Reshaping a minibinder for an antibiotic biosynthesis monooxygenase

The target is an antibiotic biosynthesis monooxygenase from Thermodesulfobacteriota.

Target sequence: MWIEAITVRTARLGQCVQLLEDMAAFREQGAIAGPLWFACYRNLEVENEICVHLAWKAEFQVMARTDCGLLIARRFARHGLVHHTLWKQTAYTCFK

Starting minibinder: NEDEFDPSPKDLVLLLASFLKDYSDDASLKSKFDNADVDSMSEKEAKKFLKKFKKGIKDALKDFFDKYNVDYELQDNFFKNFDKLIE

Here is the predicted structure of the unmutated complex.
């Protein structure tokens, strides 16, 4: 499994709220297709920052950002500074 | 417009103040933005502030974009909109 992470820092908190609503609409409309899961996060230390994770199957090896990730990044770029990163899972531990 | 980054000058000063705090190694630039009283600025004053620190801002953004391998289209669009805003 690998993670595509898209993060935006906006000028105002209301813009992050709008973008989270946009992400909820994308999920309801089925516009996010192909990932194993999709998750949205608010930065707990920085109120004007949100992050989206797209989780992809390991055999779906992508050396570049996906079309889905680029659409999200373009939507985020309307309101702030975006960075778009790819993360390979190297270990996993579930603590009980 | 649906795909254009079009903040007001004051909004951009706020964004850059937040951004520089976490992503810049330029202590002088960080201090200038951290101490700016944006709520007291007019939009014209914010625009002059951005012009004054234009080179430092662009250098910090380039370092960030390079460090995080940010997509070139996103970089180019941000710089184009920044230049247009401070004209």
């Amino acid at each position: 499994m690998w993670i595509e992470a898209i993060t935006v820092r906006t000028a105002r908190l209301g813009q992050c709220v709008q973008l989270l609503e946009d992400m909820a609409a994308f999920r309801e409309q089925g516009a996010i297709a192909g990932p194993l899961w999709f998750a949205c996060y608010r930065n707990l230390e920085v109120e004007n920052e949100i992050c989206v994770h797209l989780a992809w199957k390991a055999e779906f090896q992508v050396m570049a950002r996906t079309d889905c990730g680029l659409l999200i990044a373009r939507r985020f770029a309307r309101h702030g500074l975006v960075h778009h990163t790819l993360w390979k899972q190297t270990a996993y531990t579930c603590f009980k | 417009n649906e795909d254009e980054f079009d903040p007001s000058p004051k909004d951009l000063v706020l964004l850059l103040a937040s951004f520089l705090k976490d992503y810049s190694d330029d202590a002088s630039l960080k201090s200038k933005f951290d101490n700016a009283d944006v709520d007291s600025m007019s939009e014209k004053e914010a625009k002059k502030f951005l012009k004054k620190f234009k080179k430092g801002i662009k250098d910090a953004l380039k370092d960030f974009f390079d460090k995080y391998n940010v997509d070139y289209e996103l970089q180019d669009n941000f710089f184009k909109n920044f230049d247009k805003l401070i004209e």

Every structure and binding change described here is a computed prediction, and none has been measured.

Is a variant with F to I at position 5, L to F at position 15 and E to Q at position 73 predicted to bind more weakly than the starting design, or more strongly? Far more weakly, the prediction says. Originally, the binder's loop residue F5 rests on the target's R78, H79 and G80, and its E73 forms a salt bridge with the target's R74. Its L15, on the first helix, nestles among the target's R9, T10, A11, G80 and L81. The variant cannot be placed reliably, so crowding by the larger ring at 15 is only a guess. The starting design remains the running best.

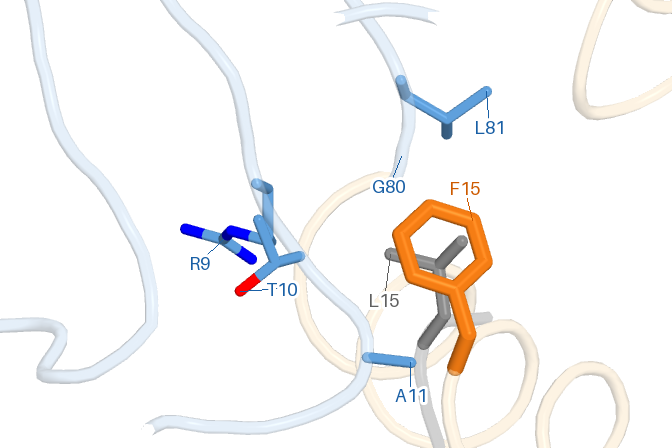
L to F at position 15 beside the target's R9, T10, A11, G80 and L81, with the old side chain gray, the new one orange and target residues blue. Here and below, any dashes link polar atoms that lie close in one sampled model; the text follows the consensus of the predictions, so the two can differ.

Do L to Q at position 15, F to Y at position 19 and L to V at position 74 help, hurt or make no difference? They hurt predicted binding badly, and again no dependable pose emerges. The binder's L15 and F19 both lie against the target's L81, while its L74 only grazes the target. Putting polar groups beside that leucine plausibly spoils a hydrophobic patch.

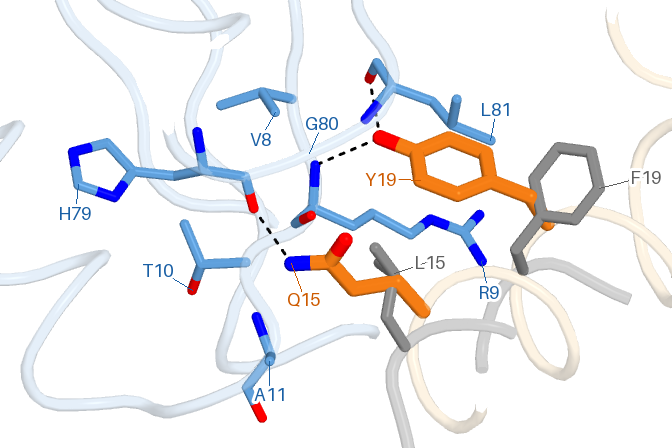
L to Q at position 15 and F to Y at position 19, near the target's R9, A11, G80 and L81.

How does binding respond to E to K at both positions 2 and 4? It is predicted to be about unchanged, so neither swap is kept. The binder's E2 loses a backbone-mediated hydrogen bond with the target's R78, and K4 brushes that arginine as lightly as E4 does. Tolerating two charge reversals suggests that these tail positions contribute little.

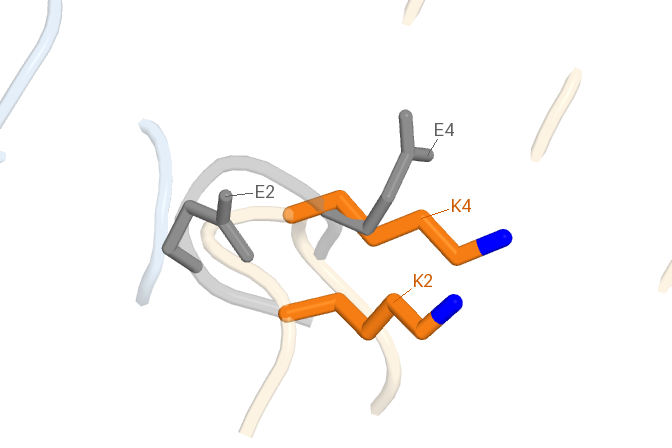
E to K at positions 2 and 4, with the old binder laid onto the new pose and no target residue close enough to draw.

Is pairing L to T at position 14 with Y to S at position 68 predicted to be affinity-enhancing, affinity-reducing or neutral? Affinity-reducing, as modelled. The binder's L14 loses its faint touch on the target's A11 and R12. On the third helix, S68 still meets the target's H83 and gains a backbone-mediated hydrogen bond with its R65, but serine offers much less surface than tyrosine. Either trimmed side chain could account for the loss.

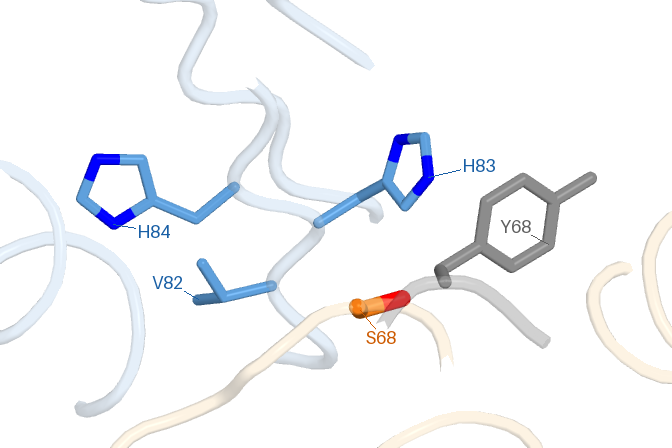
Y to S at position 68, with the target's V82, H83 and H84.

Do D to N at position 3, F to L at position 5 and S to T at position 8 do anything to binding? Yes, they are predicted to weaken it. Neutralising the binder's D3 removes its salt bridge to the target's R78. L5 leans on and hydrogen-bonds with the target's H79, but gives up the ring's contacts with R78 and G80. Position 8 stays clear of the target. Letting go of R78 may be the cost, though no swap is isolated.

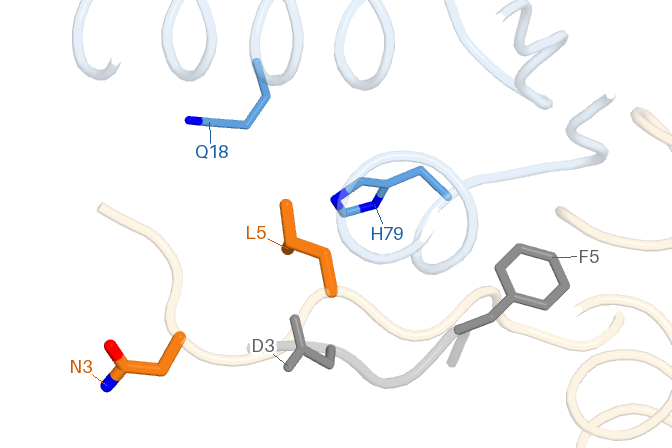
F to L at position 5 and D to N at position 3, with the target's Q18 and H79 and the old binder laid onto the new pose.

Is a variant with F to M at position 5, E to R at position 73 and L to I at position 74 predicted to bind more weakly than the running best, or more strongly? More weakly, by prediction. The binder's M5 retains only the target's R78, while its I74 settles against the target's A73, R74 and A77. The clearest suspect is the binder's R73, which turns a salt bridge with the target's R74 into a meeting of positive charges.

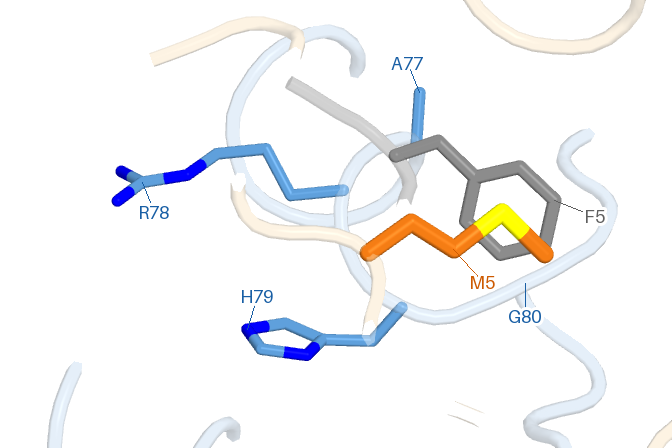
F to M at position 5, with the target's A77, R78, H79 and G80.

Do E to R at position 4 and L to V at position 15 help or hurt? They hurt, and the predicted drop is large. The binder's position 4 loses only a glancing contact. Its V15 still reaches the target's T10, A11 and L81, but no longer R9 or G80. Since lysine at 4 is tolerated, the likelier cause is that valine is too short to fill leucine's place.

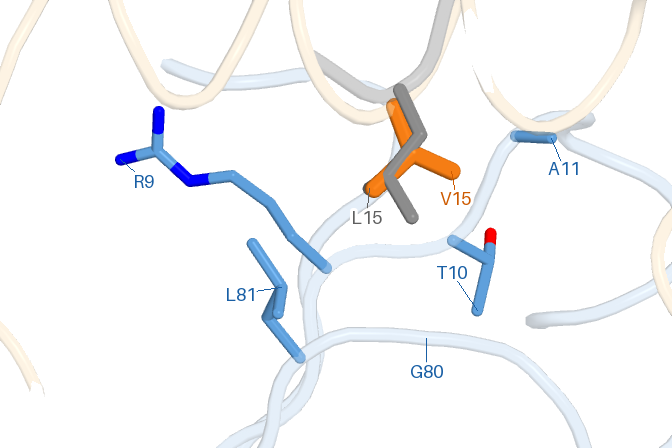
L to V at position 15, among the target's R9, T10, A11, G80 and L81.

What becomes of binding with D to E at position 11, D to E at position 71 and L to K at position 85? Predicted binding improves, and this variant becomes the running best. The binder's E11 preserves the salt bridge to the target's R12, with less contact on A11. Its E71 reaches the target's L70, where the shorter aspartate makes no lasting contact. Position 85 stays off the interface, and the binder's L15 slips off the target's T10. Extra reach at 71 may help, but the credit belongs to the group.

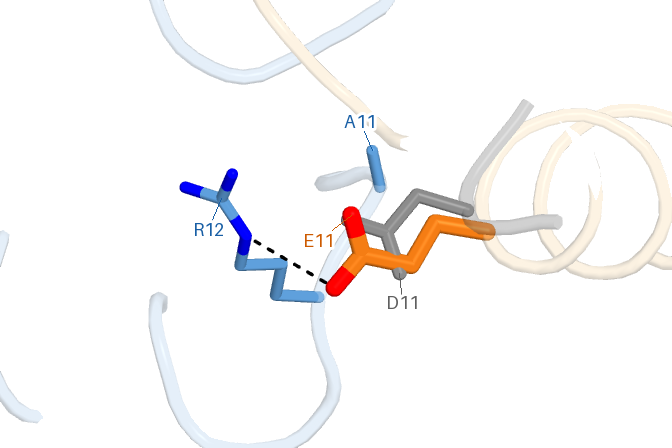
D to E at position 11, beside the target's A11 and R12.

Do F to L at position 5 and K to E at position 84 raise predicted affinity, lower it or leave it alone? They are predicted to raise it, and both join the running best. The binder's L5 merely skims the target's A77 and R78, and position 84 makes no steady contact. The neighbours gain, however: the binder's D6 forms a backbone-to-backbone hydrogen bond with the target's R78, and both D6 and P7 settle on H79. Losing the ring may let the loop reseat. The same leucine appears in an earlier, weaker variant, so its value seems to depend on its surroundings.

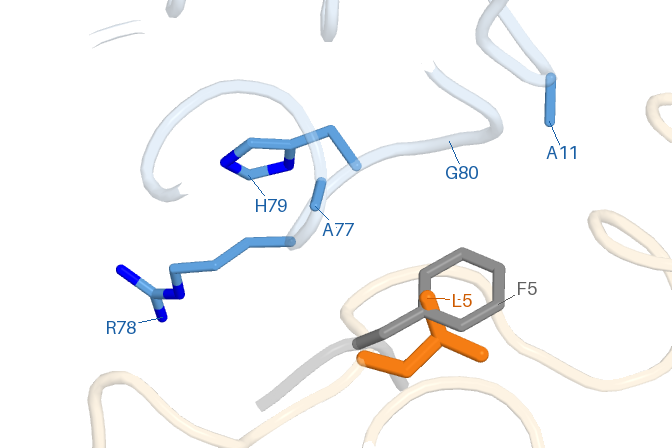
F to L at position 5, with the target's A11, A77, R78, H79 and G80.

Do P to A at position 7 and K to D at position 44 affect binding at all? Yes, they are predicted to strengthen it, and both are carried forward. The binder's A7 gives up proline's contact with the target's H79, and position 44 remains away from the interface. The binder's D6 also leaves H79, gaining a salt bridge with the target's R12 and backbone-mediated hydrogen bonds with R12 and Q15, while its E11 loses contacts with the target's A11 and Q15. Replacing rigid proline with a small residue may free D6 to turn toward the arginine.

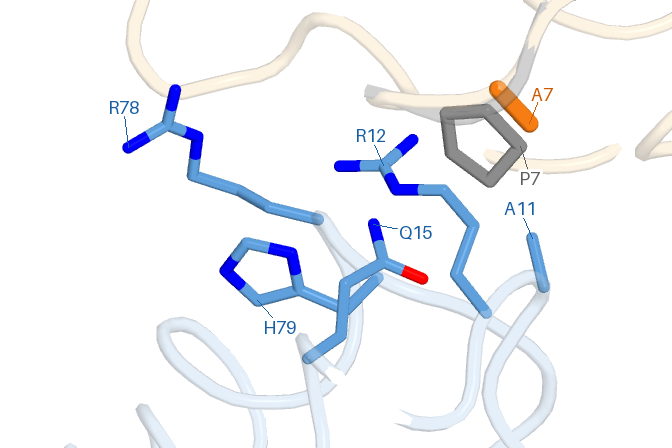
P to A at position 7, with the target's A11, R12, Q15, R78 and H79.

Are E to R at position 2, E to Q at position 11 and L to K at position 74 expected to make a weaker binder or a stronger one? Weaker, by prediction. The binder's R2 loses the hydrogen bond to the target's R78, and its Q11 still touches R12 but cannot form a salt bridge. The binder's L74, which by now lies on the target's A73 and R74, loses that footing as lysine. Despite some new packing elsewhere, each swap makes the binder more positive, which probably suits this arginine-rich surface poorly.

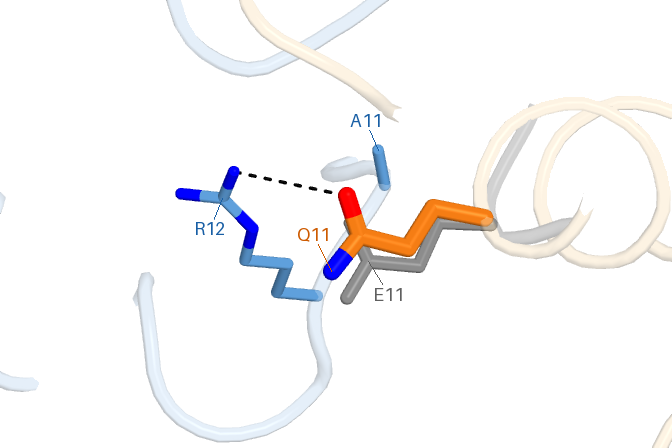
E to Q at position 11, beside the target's A11 and R12.

Are N to S at position 1 and F to W at position 64 helpful, harmful or neutral? Neutral, as modelled, so the running best stands. The binder's position 1 has no steady contact either way. Its F64 covers the target's V82 and H83, and tryptophan extends that to L81. There seems to be room for the larger ring, but no clear reward.

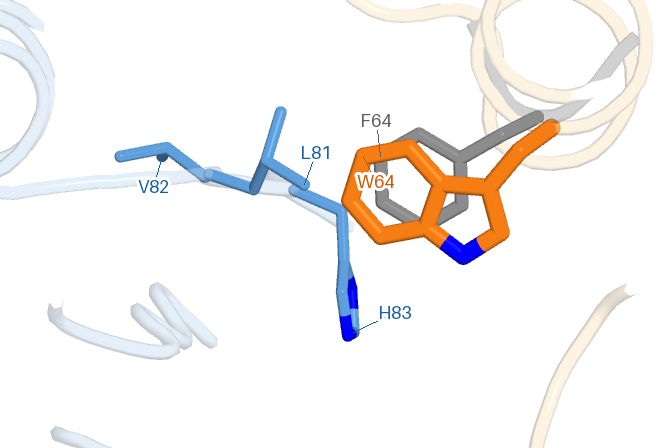
F to W at position 64, against the target's L81, V82 and H83.

How does binding fare with K to R at position 51, D to K at position 59 and F to W at position 64? It is predicted to stay about level. The binder's positions 51 and 59 do not engage the target, and W64 again spans the target's L81 to H83. The binder's L74 loses contact with the target's R74 without evident cost.

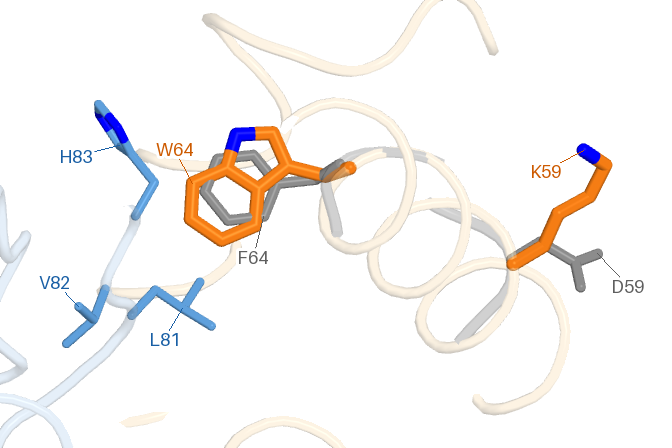
F to W at position 64 and D to K at position 59, with the target's L81, V82 and H83.

Do F to V at position 64 and L to I at position 74 enhance predicted affinity, reduce it or do neither? They reduce computed affinity. The binder's I74 keeps leucine's contacts, but its V64 loses the target's V82 and H83, presumably being too short. The binder's E71 and E73 also lose salt bridges with the target's R65 and R74 respectively. New hydrogen bonds from the binder's Y23 to the target's E49 and H83 apparently fail to compensate.

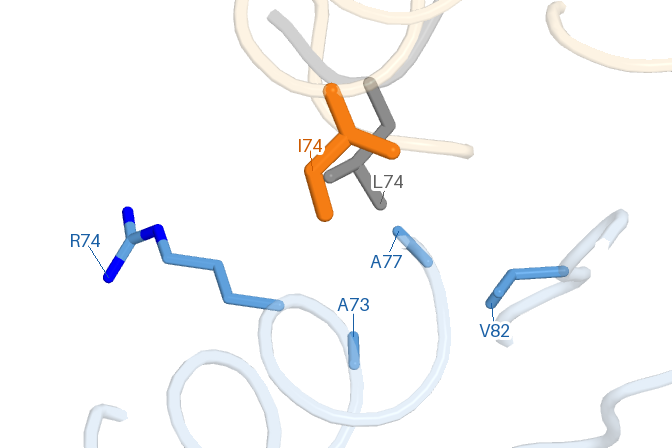
L to I at position 74, with the target's A73, R74, A77 and V82.

Do F to Y at position 19 and E to Q at position 73 change binding? Yes, they are predicted to weaken it sharply. The binder's Y19 still sits on the target's L81, but brings a hydroxyl that may be costly to bury. Its Q73 cannot sustain the salt bridge with the target's R74, and the bridge from its E71 to the target's R65 disappears too. Both swaps also occur in earlier, much weaker variants, though never alone.

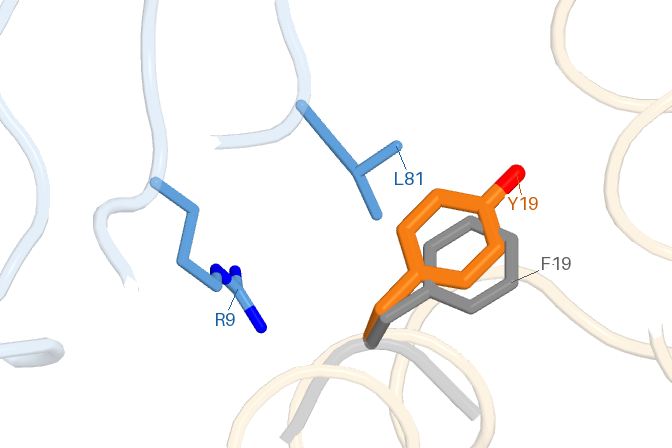
F to Y at position 19, with the target's R9 and L81.

Is a variant with D to S at position 39, F to W at position 64 and Y to M at position 68 predicted to bind more weakly than the running best, or more strongly? Probably neither, as the predictions are roughly equal. The binder's position 39 is off the interface, and its W64 touches the target's L81 and H83. Its M68 keeps H83 while losing tyrosine's contacts with the target's T85 and R65. A sizeable side chain over H83 may be enough here.

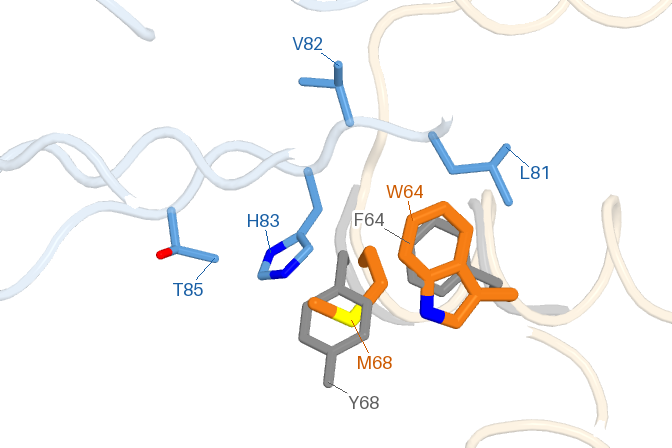
Y to M at position 68 and F to W at position 64, with the target's L81, V82, H83 and T85.

Do N to Q at position 1 and A to E at position 7 help or hurt? They hurt predicted binding severely. The binder's position 1 stays out of contact, while its E7 lands on the target's H79 and hydrogen-bonds to the backbone of G80. But the binder's D6 returns to H79, abandoning the target's R12 and Q15. The new contacts appear to displace a more valuable arrangement.

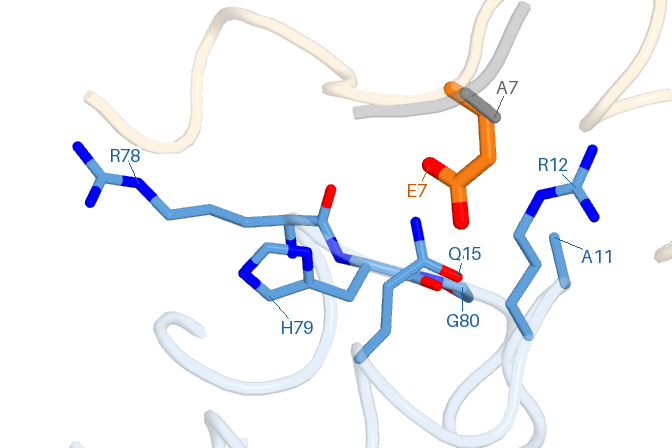
A to E at position 7, with the target's R12, Q15, H79 and G80.

What happens to binding with E to I at position 11 and D to M at position 22? It is predicted to be heavily impaired, with no trustworthy pose. In the running best, the binder's E11 and D22 form salt bridges with the target's R12 and R9 respectively. Hydrophobic replacements can supply neither, which probably unmoors the first helix.

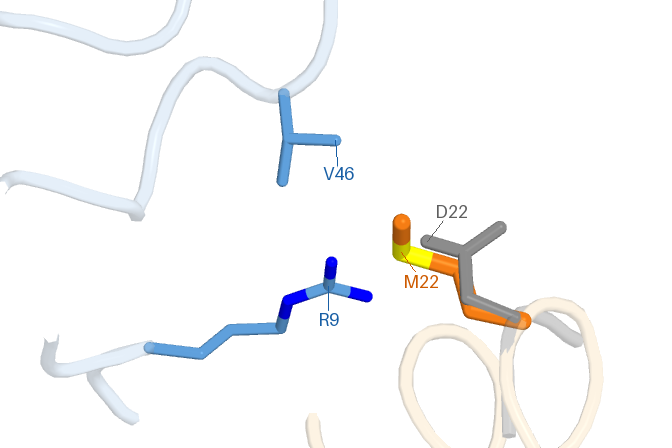
D to M at position 22, with the target's R9 and V46 and the variant laid onto the earlier design's pose.

The best design overall carries F to L at position 5, P to A at 7, D to E at 11 and 71, K to D at 44, K to E at 84 and L to K at 85. It is predicted to bind far better than the start, with a confidently modelled interface.

Final minibinder: NEDELDASPKELVLLLASFLKDYSDDASLKSKFDNADVDSMSEDEAKKFLKKFKKGIKDALKDFFDKYNVEYELQDNFFKNFDEKIE

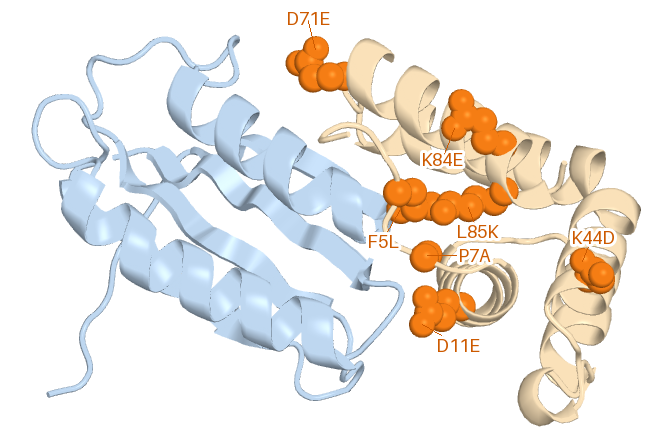
The whole final complex, with the target pale blue, the binder pale orange and side chains that differ from the start as orange spheres.

The predictions favor a hydrophobic centre along the target's G80 to H83. The binder's L15 fits by G80, while its F19, L61, F65 and F78 surround the target's L81. Leucine at 15 and phenylalanine at 19 look safest, since every variant altering either fares far worse. Over the target's H83, the predictions favor a large aromatic at binder position 64 and something substantial, such as tyrosine or methionine, at 68.

Around that centre, they favor acids facing arginines: the binder's D22 for the target's R9, D6 and E11 for R12, E71 for R65, and E73 for R74. Leucine at 5 and a small residue at 7 accompany the best placement of D6. Most swaps come in groups, so individual roles remain inferences, but the things to avoid are neutralising or reversing those acids, shrinking the central side chains or making them polar, and gaining a loop contact at the expense of the hold on the target's R12.